Researcher: How does a small helical binder grip a surface where greasy side chains lie among charges and exposed backbone? The target is the UPF0125 protein GXP23_05470 from Gammaproteobacteria: MSDLSNYSSKDATTIHVEVIFALPDEQTVIEVELPGQATVDDAIRQSKIMEKYPEIDLEINKTGIFGKLTKRDTVLHPDDRVEIYRPLIADPKAIRKQRAKIRGKLKDY

The starting minibinder, our first parent, is: SYESEFLRLLDEVIARYRKAGDLEGARKAAEEFLERPGTDVEYNQTLFRMFEIMEEIKRRNQQ

The predicted pose of the binder on its target:
Amino acid sequence: MSDLSNYSSKDATTIHVEVIFALPDEQTVIEVELPGQATVDDAIRQSKIMEKYPEIDLEINKTGIFGKLTKRDTVLHPDDRVEIYRPLIADPKAIRKQRAKIRGKLKDY
Amino acid sequence: SYESEFLRLLDEVIARYRKAGDLEGARKAAEEFLERPGTDVEYNQTLFRMFEIMEEIKRRNQQ
């Protein structure tokens, strides 16, 4: 009897995912091929996105999948989009003023 | 700061809609993105969406 476990492992192991990061002036999306047990951390490392953006520090930048915060050791599914988040530095007063300003602009259109 | 980055990018999205002659698109973009991002996730999702919109408009104008 041939050993079928070897075939099953090979057939089930490869997934394709995306890794995305955005700055105010550009967005980078990198497609990555990974083993079927690969994690968020594996995808980020394989993408080499941290070589392009050395400012990324996974102790500071949160990560997620399709808008949901996700631990770095989370196992991926095919077609997942791993997202690296820039920290939000916000002033609530300034945000309120900004919204009022934008609403005024809409009325002028 | 958030105010600076957000306003600049939103103005760019609005400008691209206006250059394409899509004033309704500009209005809808402004209304969609006026909501205060309360988290890092929401802020980044807004950035991803704005870039997707700008790329889509660029593609339409090339056809």
């Amino acid at each position: 009897m041939s050993d079928l476990s070897n075939y099953s492992s090979k057939d089930a192991t490869t997934i394709h995912v995306e890794v995305i990061f955005a700055l105010p002036d550009e967005q980078t999306v990198i497609e990555v091929e990974l083993p079927g047990q690969a994690t968020v951390d594996d995808a980020i490392r394989q993408s080499k996105i941290m070589e392009k953006y050395p400012e990324i520090d996974l102790e500071i930048n949160k990560t997620g999948i399709f808008g949901k915060l996700t631990k770095r050791d989370t196992v991926l599914h095919p077609d997942d989009r791993v997202e690296i988040y820039r920290p939000l530095i916000a002033d609530p007063k300034a945000i309120r003023k900004q919204r009022a300003k934008i609403r005024g602009k809409l009325k002028d259109y | 700061s958030y105010e600076s980055e957000f306003l600049r990018l939103l103005d760019e999205v609005i400008a691209r809609y206006r250059k394409a002659g899509d004033l309704e698109g500009a209005r809808k973009a402004a209304e969609e993105f006026l909501e205060r991002p309360g988290t890092d996730v929401e802020y980044n999702q807004t950035l991803f969406r704005m870039f997707e919109i700008m790329e889509e408009i660029k593609r339409r104008n090339q056809q």

Modeller: It has to cover the nonpolar patches without stranding polar groups. All structures and binding outcomes here are computed, not measured.

Researcher: What about asparagine in place of Glu35, in the binder's second helix?

Modeller: Glu35 makes a backbone hydrogen bond to target Arg99. The mutation is predicted to be tolerated, and the parent stays. Asparagine keeps no lasting contact, so that bond seems dispensable.

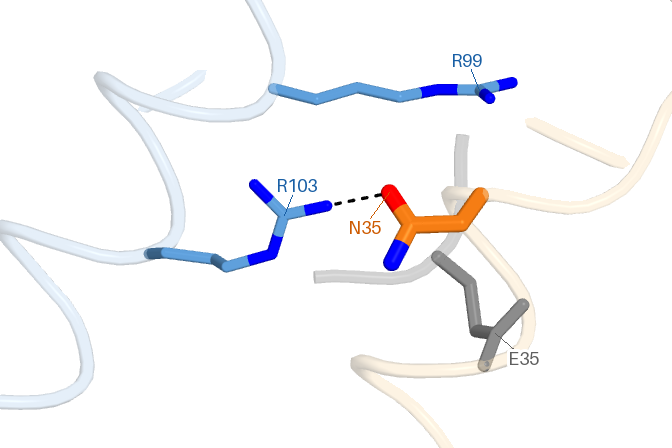
Asparagine in place of Glu35 near target Arg99 and Arg103, with the old side chain gray, the new one orange and target residues blue. The close-ups each come from a single predicted structure, whose polar contacts are dashed; the text counts only contacts that most of the models share.

Researcher: And lysine in place of Phe48, in the third helix?

Modeller: Phe48 rests against Ile20, Ala22 and Glu83 on the target's strands. The mutant is predicted to bind far worse, with no reliable placement. A flexible, charged chain probably cannot cover this patch as a nonpolar ring does.

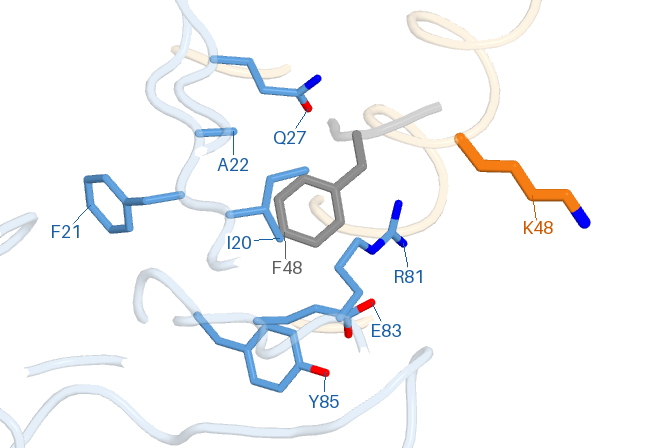
Lysine in place of Phe48, overlaid on the parent's pose, near target Ile20, Ala22 and Glu83.

Researcher: Tryptophan in place of Arg18, with arginine in place of Phe51?

Modeller: Arg18, in the first helix, has no regular partner, while Phe51 lies along target Asp25, Glu26 and Gln27. The pair comes out behind in the prediction, and its position is uncertain. Nearby acids evidently do not guarantee a welcome for arginine, though either mutation could be responsible.

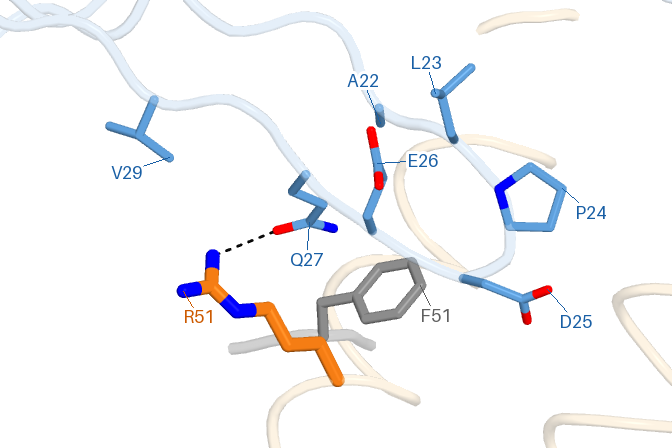
Arginine in place of Phe51 beside target Asp25, Glu26 and Gln27.

Researcher: Tyrosine in place of Gln45?

Modeller: This third-helix glutamine touches target Gly67 and hydrogen bonds to Glu83. The mutant is a far better predicted binder and becomes the parent. Tyrosine gives up that bond but covers target Phe66 and Gly67. Binder Glu3, Leu7 and Phe48 also reach target Lys68, Gly67 and Phe21, respectively. Glycine has no side chain, so it likely leaves room for a ring to lie against the loop.

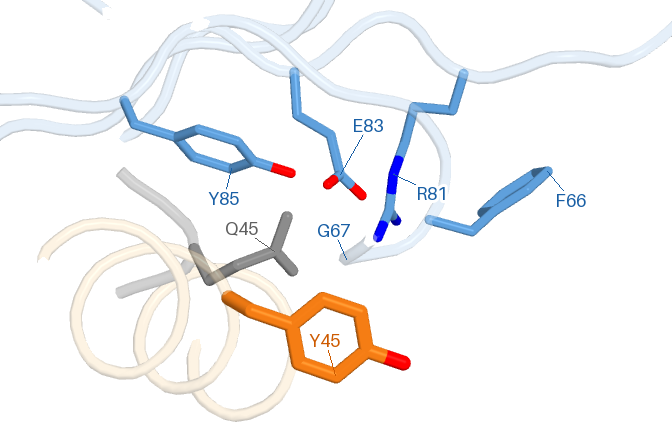
Tyrosine in place of Gln45 near target Phe66, Gly67 and Glu83.

Researcher: Arginine in place of Tyr45, with phenylalanine in place of Leu47?

Modeller: Tyr45 covers that loop, and Leu47 meets target Ala22. Together the mutations are predicted to be very damaging, and no dependable complex emerges. Losing the ring at 45 or crowding position 47 could each explain it.

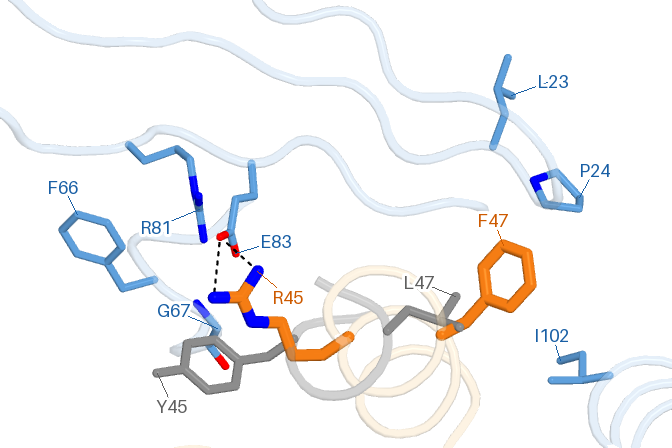
Arginine in place of Tyr45 and phenylalanine in place of Leu47, near target Pro24, Phe66 and Gly67.

Researcher: Take glutamine in place of Leu7, glutamate in place of Asp40, proline in place of Val41 and leucine in place of Glu52.

Modeller: On the target, Leu7 touches Gly67, Asp40 meets Pro87 and bonds to Leu88's backbone, Val41 contacts Gly67, Leu69 and Tyr85, and Glu52 pairs with Arg81. This mutant falls far behind in the prediction, without a trustworthy pose. Proline may distort the third helix's start, but several contacts are disturbed at once.

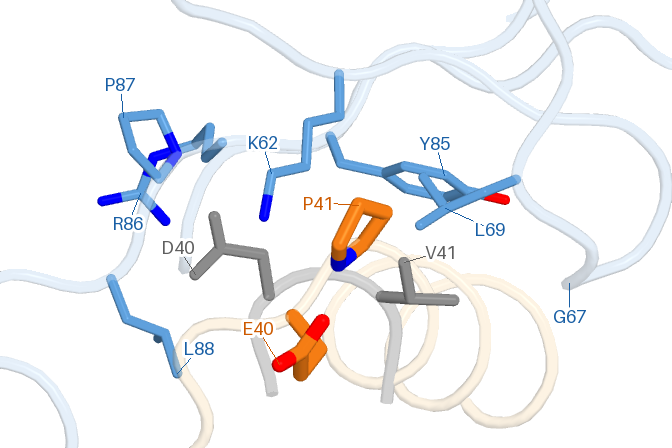
Glutamate in place of Asp40 and proline in place of Val41, overlaid on the parent's pose, near target Tyr85, Pro87 and Leu88.

Researcher: Just isoleucine in place of Leu47?

Modeller: Leucine sits against target Ala22. The mutant is predicted to bind worse. Isoleucine contacts target Ile102 instead, and binder Glu55 gains a hydrogen bond to target Tyr109. Branching close to the backbone probably fits less well beside Ala22, despite equal size.

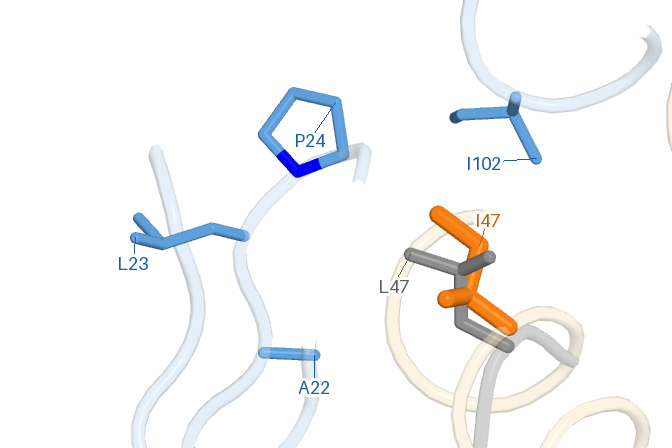
Isoleucine in place of Leu47 near target Ala22 and Ile102.

Researcher: Leucine in place of Glu31, with histidine in place of Phe51?

Modeller: Glu31, in the second helix, touches target Leu106, and Phe51 spans target Pro24 through Gln27. The pair is predicted to be advantageous and is carried forward. Leu31 has no firm partner, while His51 stays along the loop and hydrogen bonds to the backbone of target Leu23. Binder Tyr43 bonds to target Arg86 and Leu47 reaches Pro24, though Asp40 loses its packing against Leu88. A polar ring plausibly suits exposed backbone, but neither mutation is isolated.

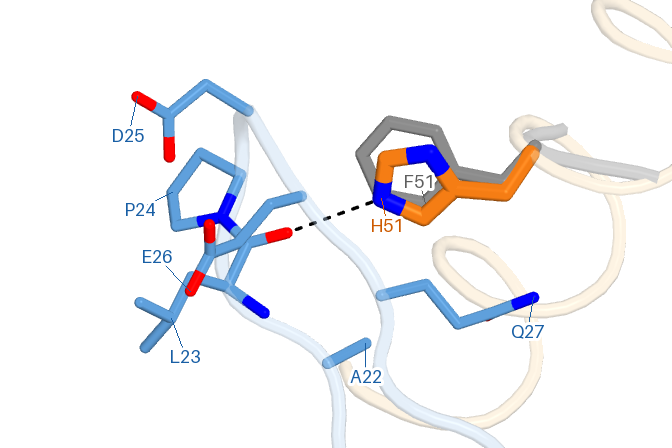
Histidine in place of Phe51, with the old binder overlaid on the new pose, near target Leu23, Glu26 and Gln27.

Researcher: Serine in place of Leu7, tryptophan in place of Tyr45, tyrosine in place of Leu47 and isoleucine in place of Met50?

Modeller: The first two meet the target's Gly67 loop, Leu47 contacts target Ala22 and Pro24, and Met50 grazes Pro24. The result is a much poorer predicted binder with no settled position. Larger rings may overfill the interface, though the cause cannot be singled out.

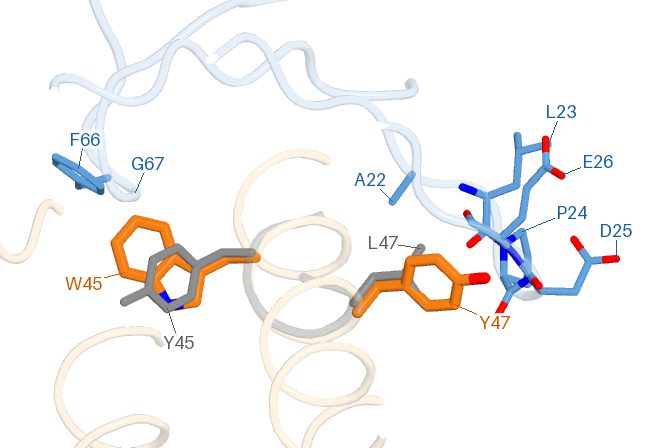
Tyrosine in place of Leu47 and tryptophan in place of Tyr45, overlaid on the parent's pose, near target Ala22, Pro24 and Phe66.

Researcher: Tryptophan in place of Arg27, isoleucine in place of Ala30, alanine in place of Pro37 and glutamine in place of Glu55?

Modeller: In this parent, loop residue Pro37 brushes target Leu88, and the others hold no contact. The mutant comes out ahead in the prediction and becomes the parent. The binder shifts, and Trp27, in its second helix, settles against Ile102 and Leu106 of the target's helix. Binder Leu31 and Met50 also reach Ile102, and Tyr43 trades target Arg86 for Gln98. The other three mutations add no direct contact. Covering the helix's greasy face probably helps, but the credit belongs to the set.

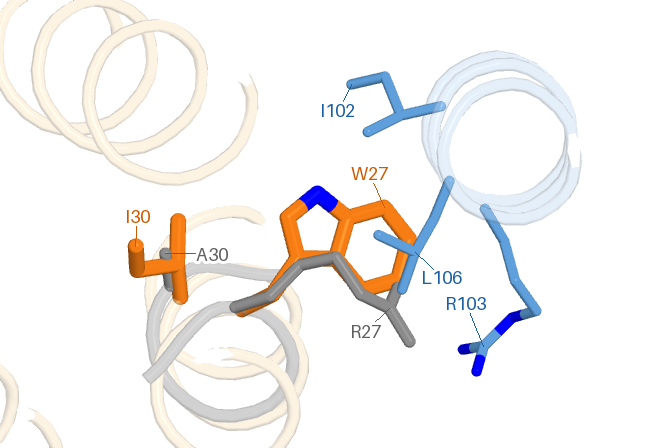
Tryptophan in place of Arg27 and isoleucine in place of Ala30, with the old binder overlaid on the new pose, near target Ile102 and Leu106.

Researcher: Glutamate in place of Phe48, with glutamine in place of His51?

Modeller: Phe48 now covers target Ile20, Ala22, Glu83 and Tyr85, and His51 bonds to the backbone of target Leu23 and Glu26. Predicted binding is far worse, and the placement is unreliable. Both rings are gone, and glutamate may be repelled by Glu83.

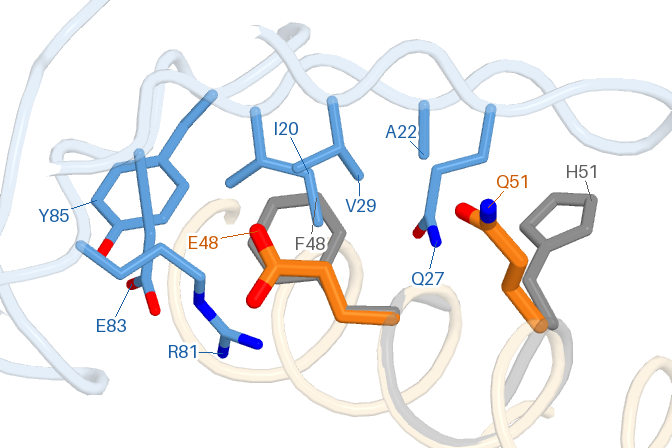
Glutamine in place of His51 and glutamate in place of Phe48, overlaid on the parent's pose, near target Ile20, Gln27 and Glu83.

Researcher: Tyrosine in place of Leu7?

Modeller: From the first helix, Leu7 leans on target Gly67. The mutation is predicted to be severely damaging. Tyr7 only skims Gly67, binder Tyr45 loses both Phe66 and Gly67, and Leu47 loses target Pro24, although Tyr43 regains Arg86. The extra bulk seems to dislodge neighbouring side chains.

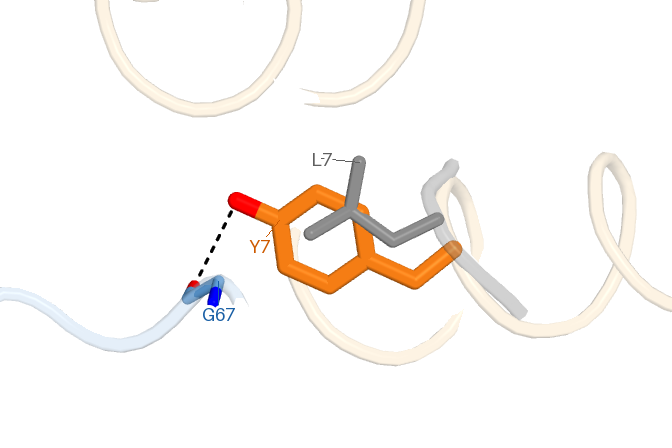
Tyrosine in place of Leu7 beside target Gly67.

Researcher: Arginine in place of Trp27, glutamate in place of Leu31, isoleucine in place of Tyr45 and tyrosine in place of His51?

Modeller: Trp27 and Leu31 cover the target's helix around Ile102, Tyr45 its Phe66 loop, and His51 its backbone at Leu23 and Glu26. The mutant is predicted to bind much worse. The pose moves, Arg27 and Glu31 find no stable partners, Ile45 keeps only Gly67, and Tyr51 lacks histidine's hydrogen bonds. Losses across these patches probably add up.

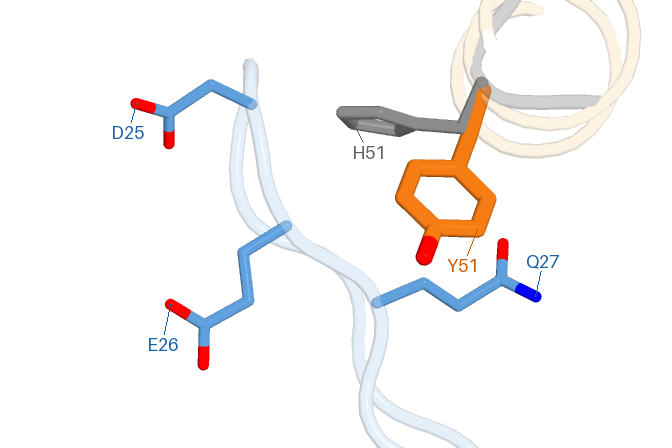
Tyrosine in place of His51, with the old binder overlaid on the new pose, near target Asp25, Glu26 and Gln27.

Researcher: Valine in place of Asp40, arginine in place of Tyr45, tyrosine in place of Phe48 and glutamate in place of Lys58?

Modeller: Asp40 forms a salt bridge with target Lys62 and bonds to Leu88's backbone, the rings cover their usual patches, and Lys58 touches target Tyr109. This combination comes out far behind in the prediction, with no credible pose. Removing both the salt bridge and Tyr45 may be enough, so tyrosine at 48 cannot be judged alone.

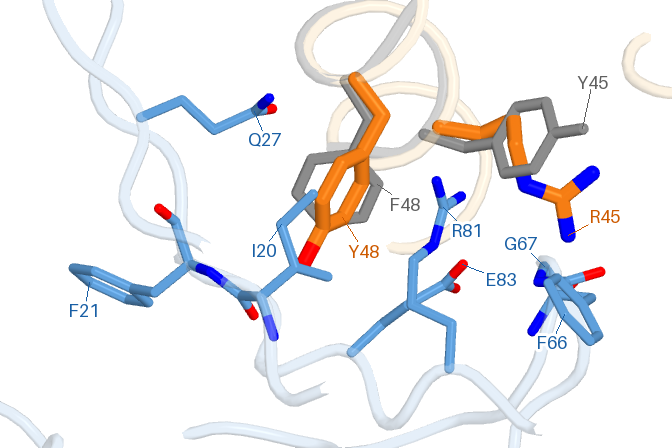
Tyrosine in place of Phe48 and arginine in place of Tyr45, overlaid on the parent's pose, near target Ile20, Phe66 and Glu83.

Researcher: Tyrosine in place of Leu34, with arginine in place of Asn44?

Modeller: Leu34 glances off target Ile102, while Asn44 nestles against target Tyr85 and Arg86, bonding to the latter's backbone. The mutant is a far poorer predicted binder and cannot be placed with confidence. Arginine may be too long for that bond, or tyrosine too bulky.

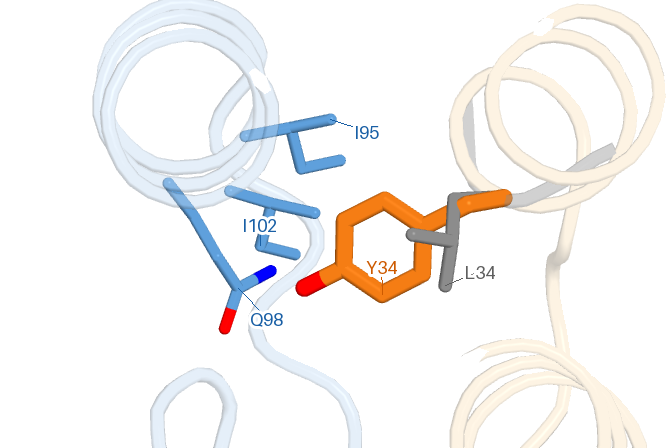
Tyrosine in place of Leu34, overlaid on the parent's pose, near target Gln98 and Ile102.

Researcher: Asparagine in place of Asp40, with isoleucine in place of Leu47?

Modeller: Asp40 pairs with target Lys62, and Leu47 fits against target Ala22 and Pro24. These are predicted to be strongly damaging. Asn40 keeps the bond to target Leu88 but loses the salt bridge, Ile47 makes only faint contacts, and His51 lets go of target Glu26's backbone. Target Arg81 pairs with binder Glu52 but also faces the like charge of binder Arg49. The lost salt bridge may compound isoleucine's poor fit.

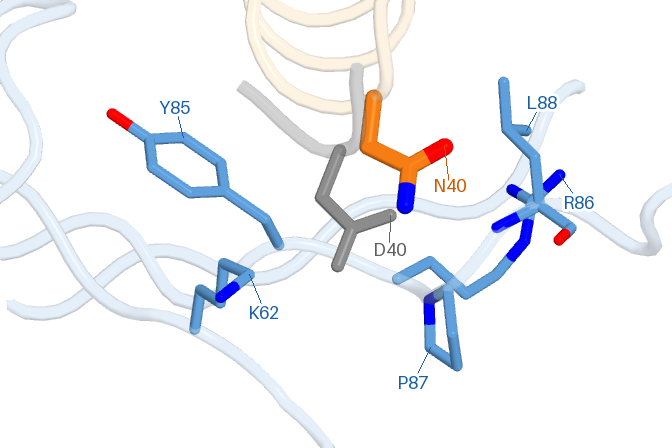
Asparagine in place of Asp40 near target Lys62, Pro87 and Leu88.

Researcher: Aspartate in place of Glu32?

Modeller: This second-helix glutamate forms a salt bridge with target Arg99. The mutant is predicted to bind about as well, and the parent stays. The bridge survives, though binder Leu31 slips off target Ile102. Arginine's flexibility probably accommodates either acid.

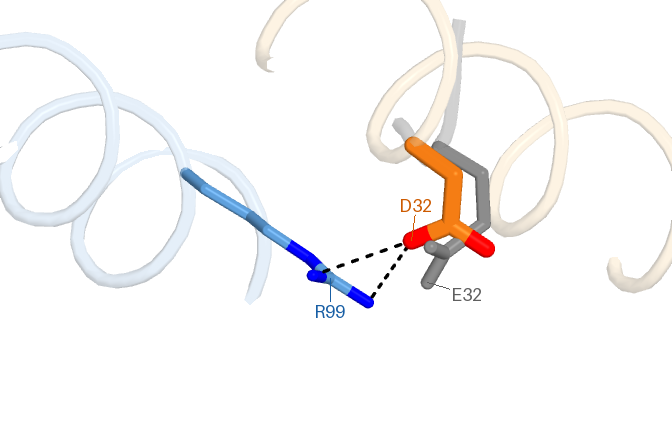
Aspartate in place of Glu32 beside target Arg99.

Researcher: Again aspartate in place of Glu32, now with valine in place of Thr39, threonine in place of Leu47 and valine in place of Lys58?

Modeller: Their respective target partners are Arg99, Leu88 (lightly), Ala22 with Pro24, and Tyr109. Predicted binding is much worse, with no convincing pose. Aspartate alone is tolerated, so suspicion falls on the others, particularly threonine, which branches like isoleucine and is also polar.

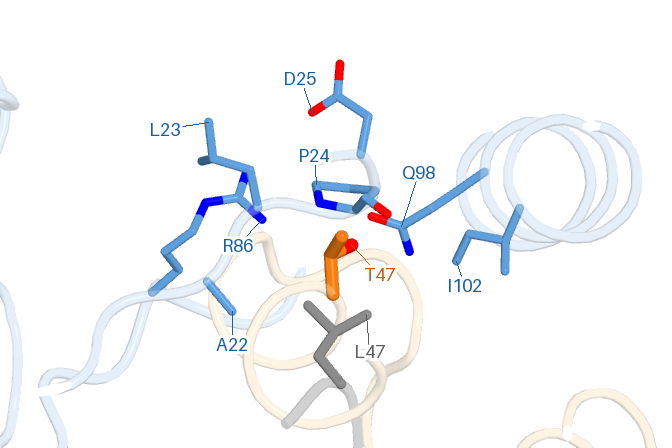
Threonine in place of Leu47, overlaid on the parent's pose, near target Ala22 and Pro24.

Researcher: Which design is best overall?

Modeller: The parent carrying Trp27, Ile30, Leu31, Ala37, Tyr45, His51 and Gln55. It is predicted to bind far better than the start, with a confidently modelled interface: SYESEFLRLLDEVIARYRKAGDLEGAWKAILEFLERAGTDVEYNYTLFRMHEIMQEIKRRNQQ

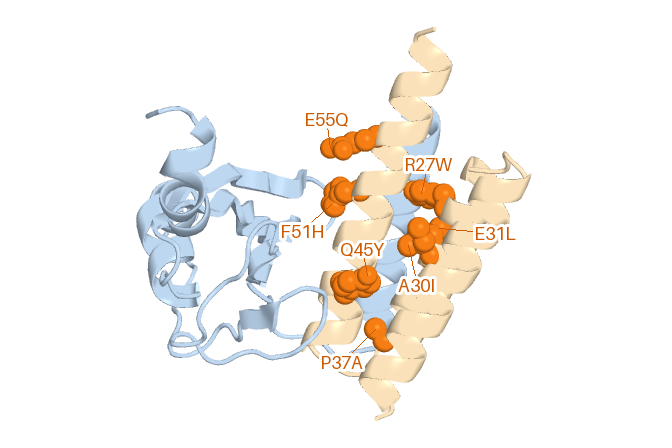
The whole complex, with the target pale blue, the binder pale orange and side chains that differ from the start as orange spheres.

Researcher: What does this target want from a binder?

Modeller: The predictions favor a third helix with tyrosine at 45 against target Phe66 and Gly67, phenylalanine at 48 over target Ile20 and Ala22, and leucine at 47, supported by first-helix Leu7. Single mutations back these choices.

On evidence from combinations, they also favor histidine at 51 and asparagine at 44 for bonding to target backbone, aspartate at 40 facing target Lys62, and Trp27 and Leu31 over target Ile102. Binder positions 32 and 35, near target Arg99, are more forgiving.

They disfavor charge at 48, branching near the backbone at 47 and a bulky ring at 7. Side chains here seem to need the right shape as well as the right polarity.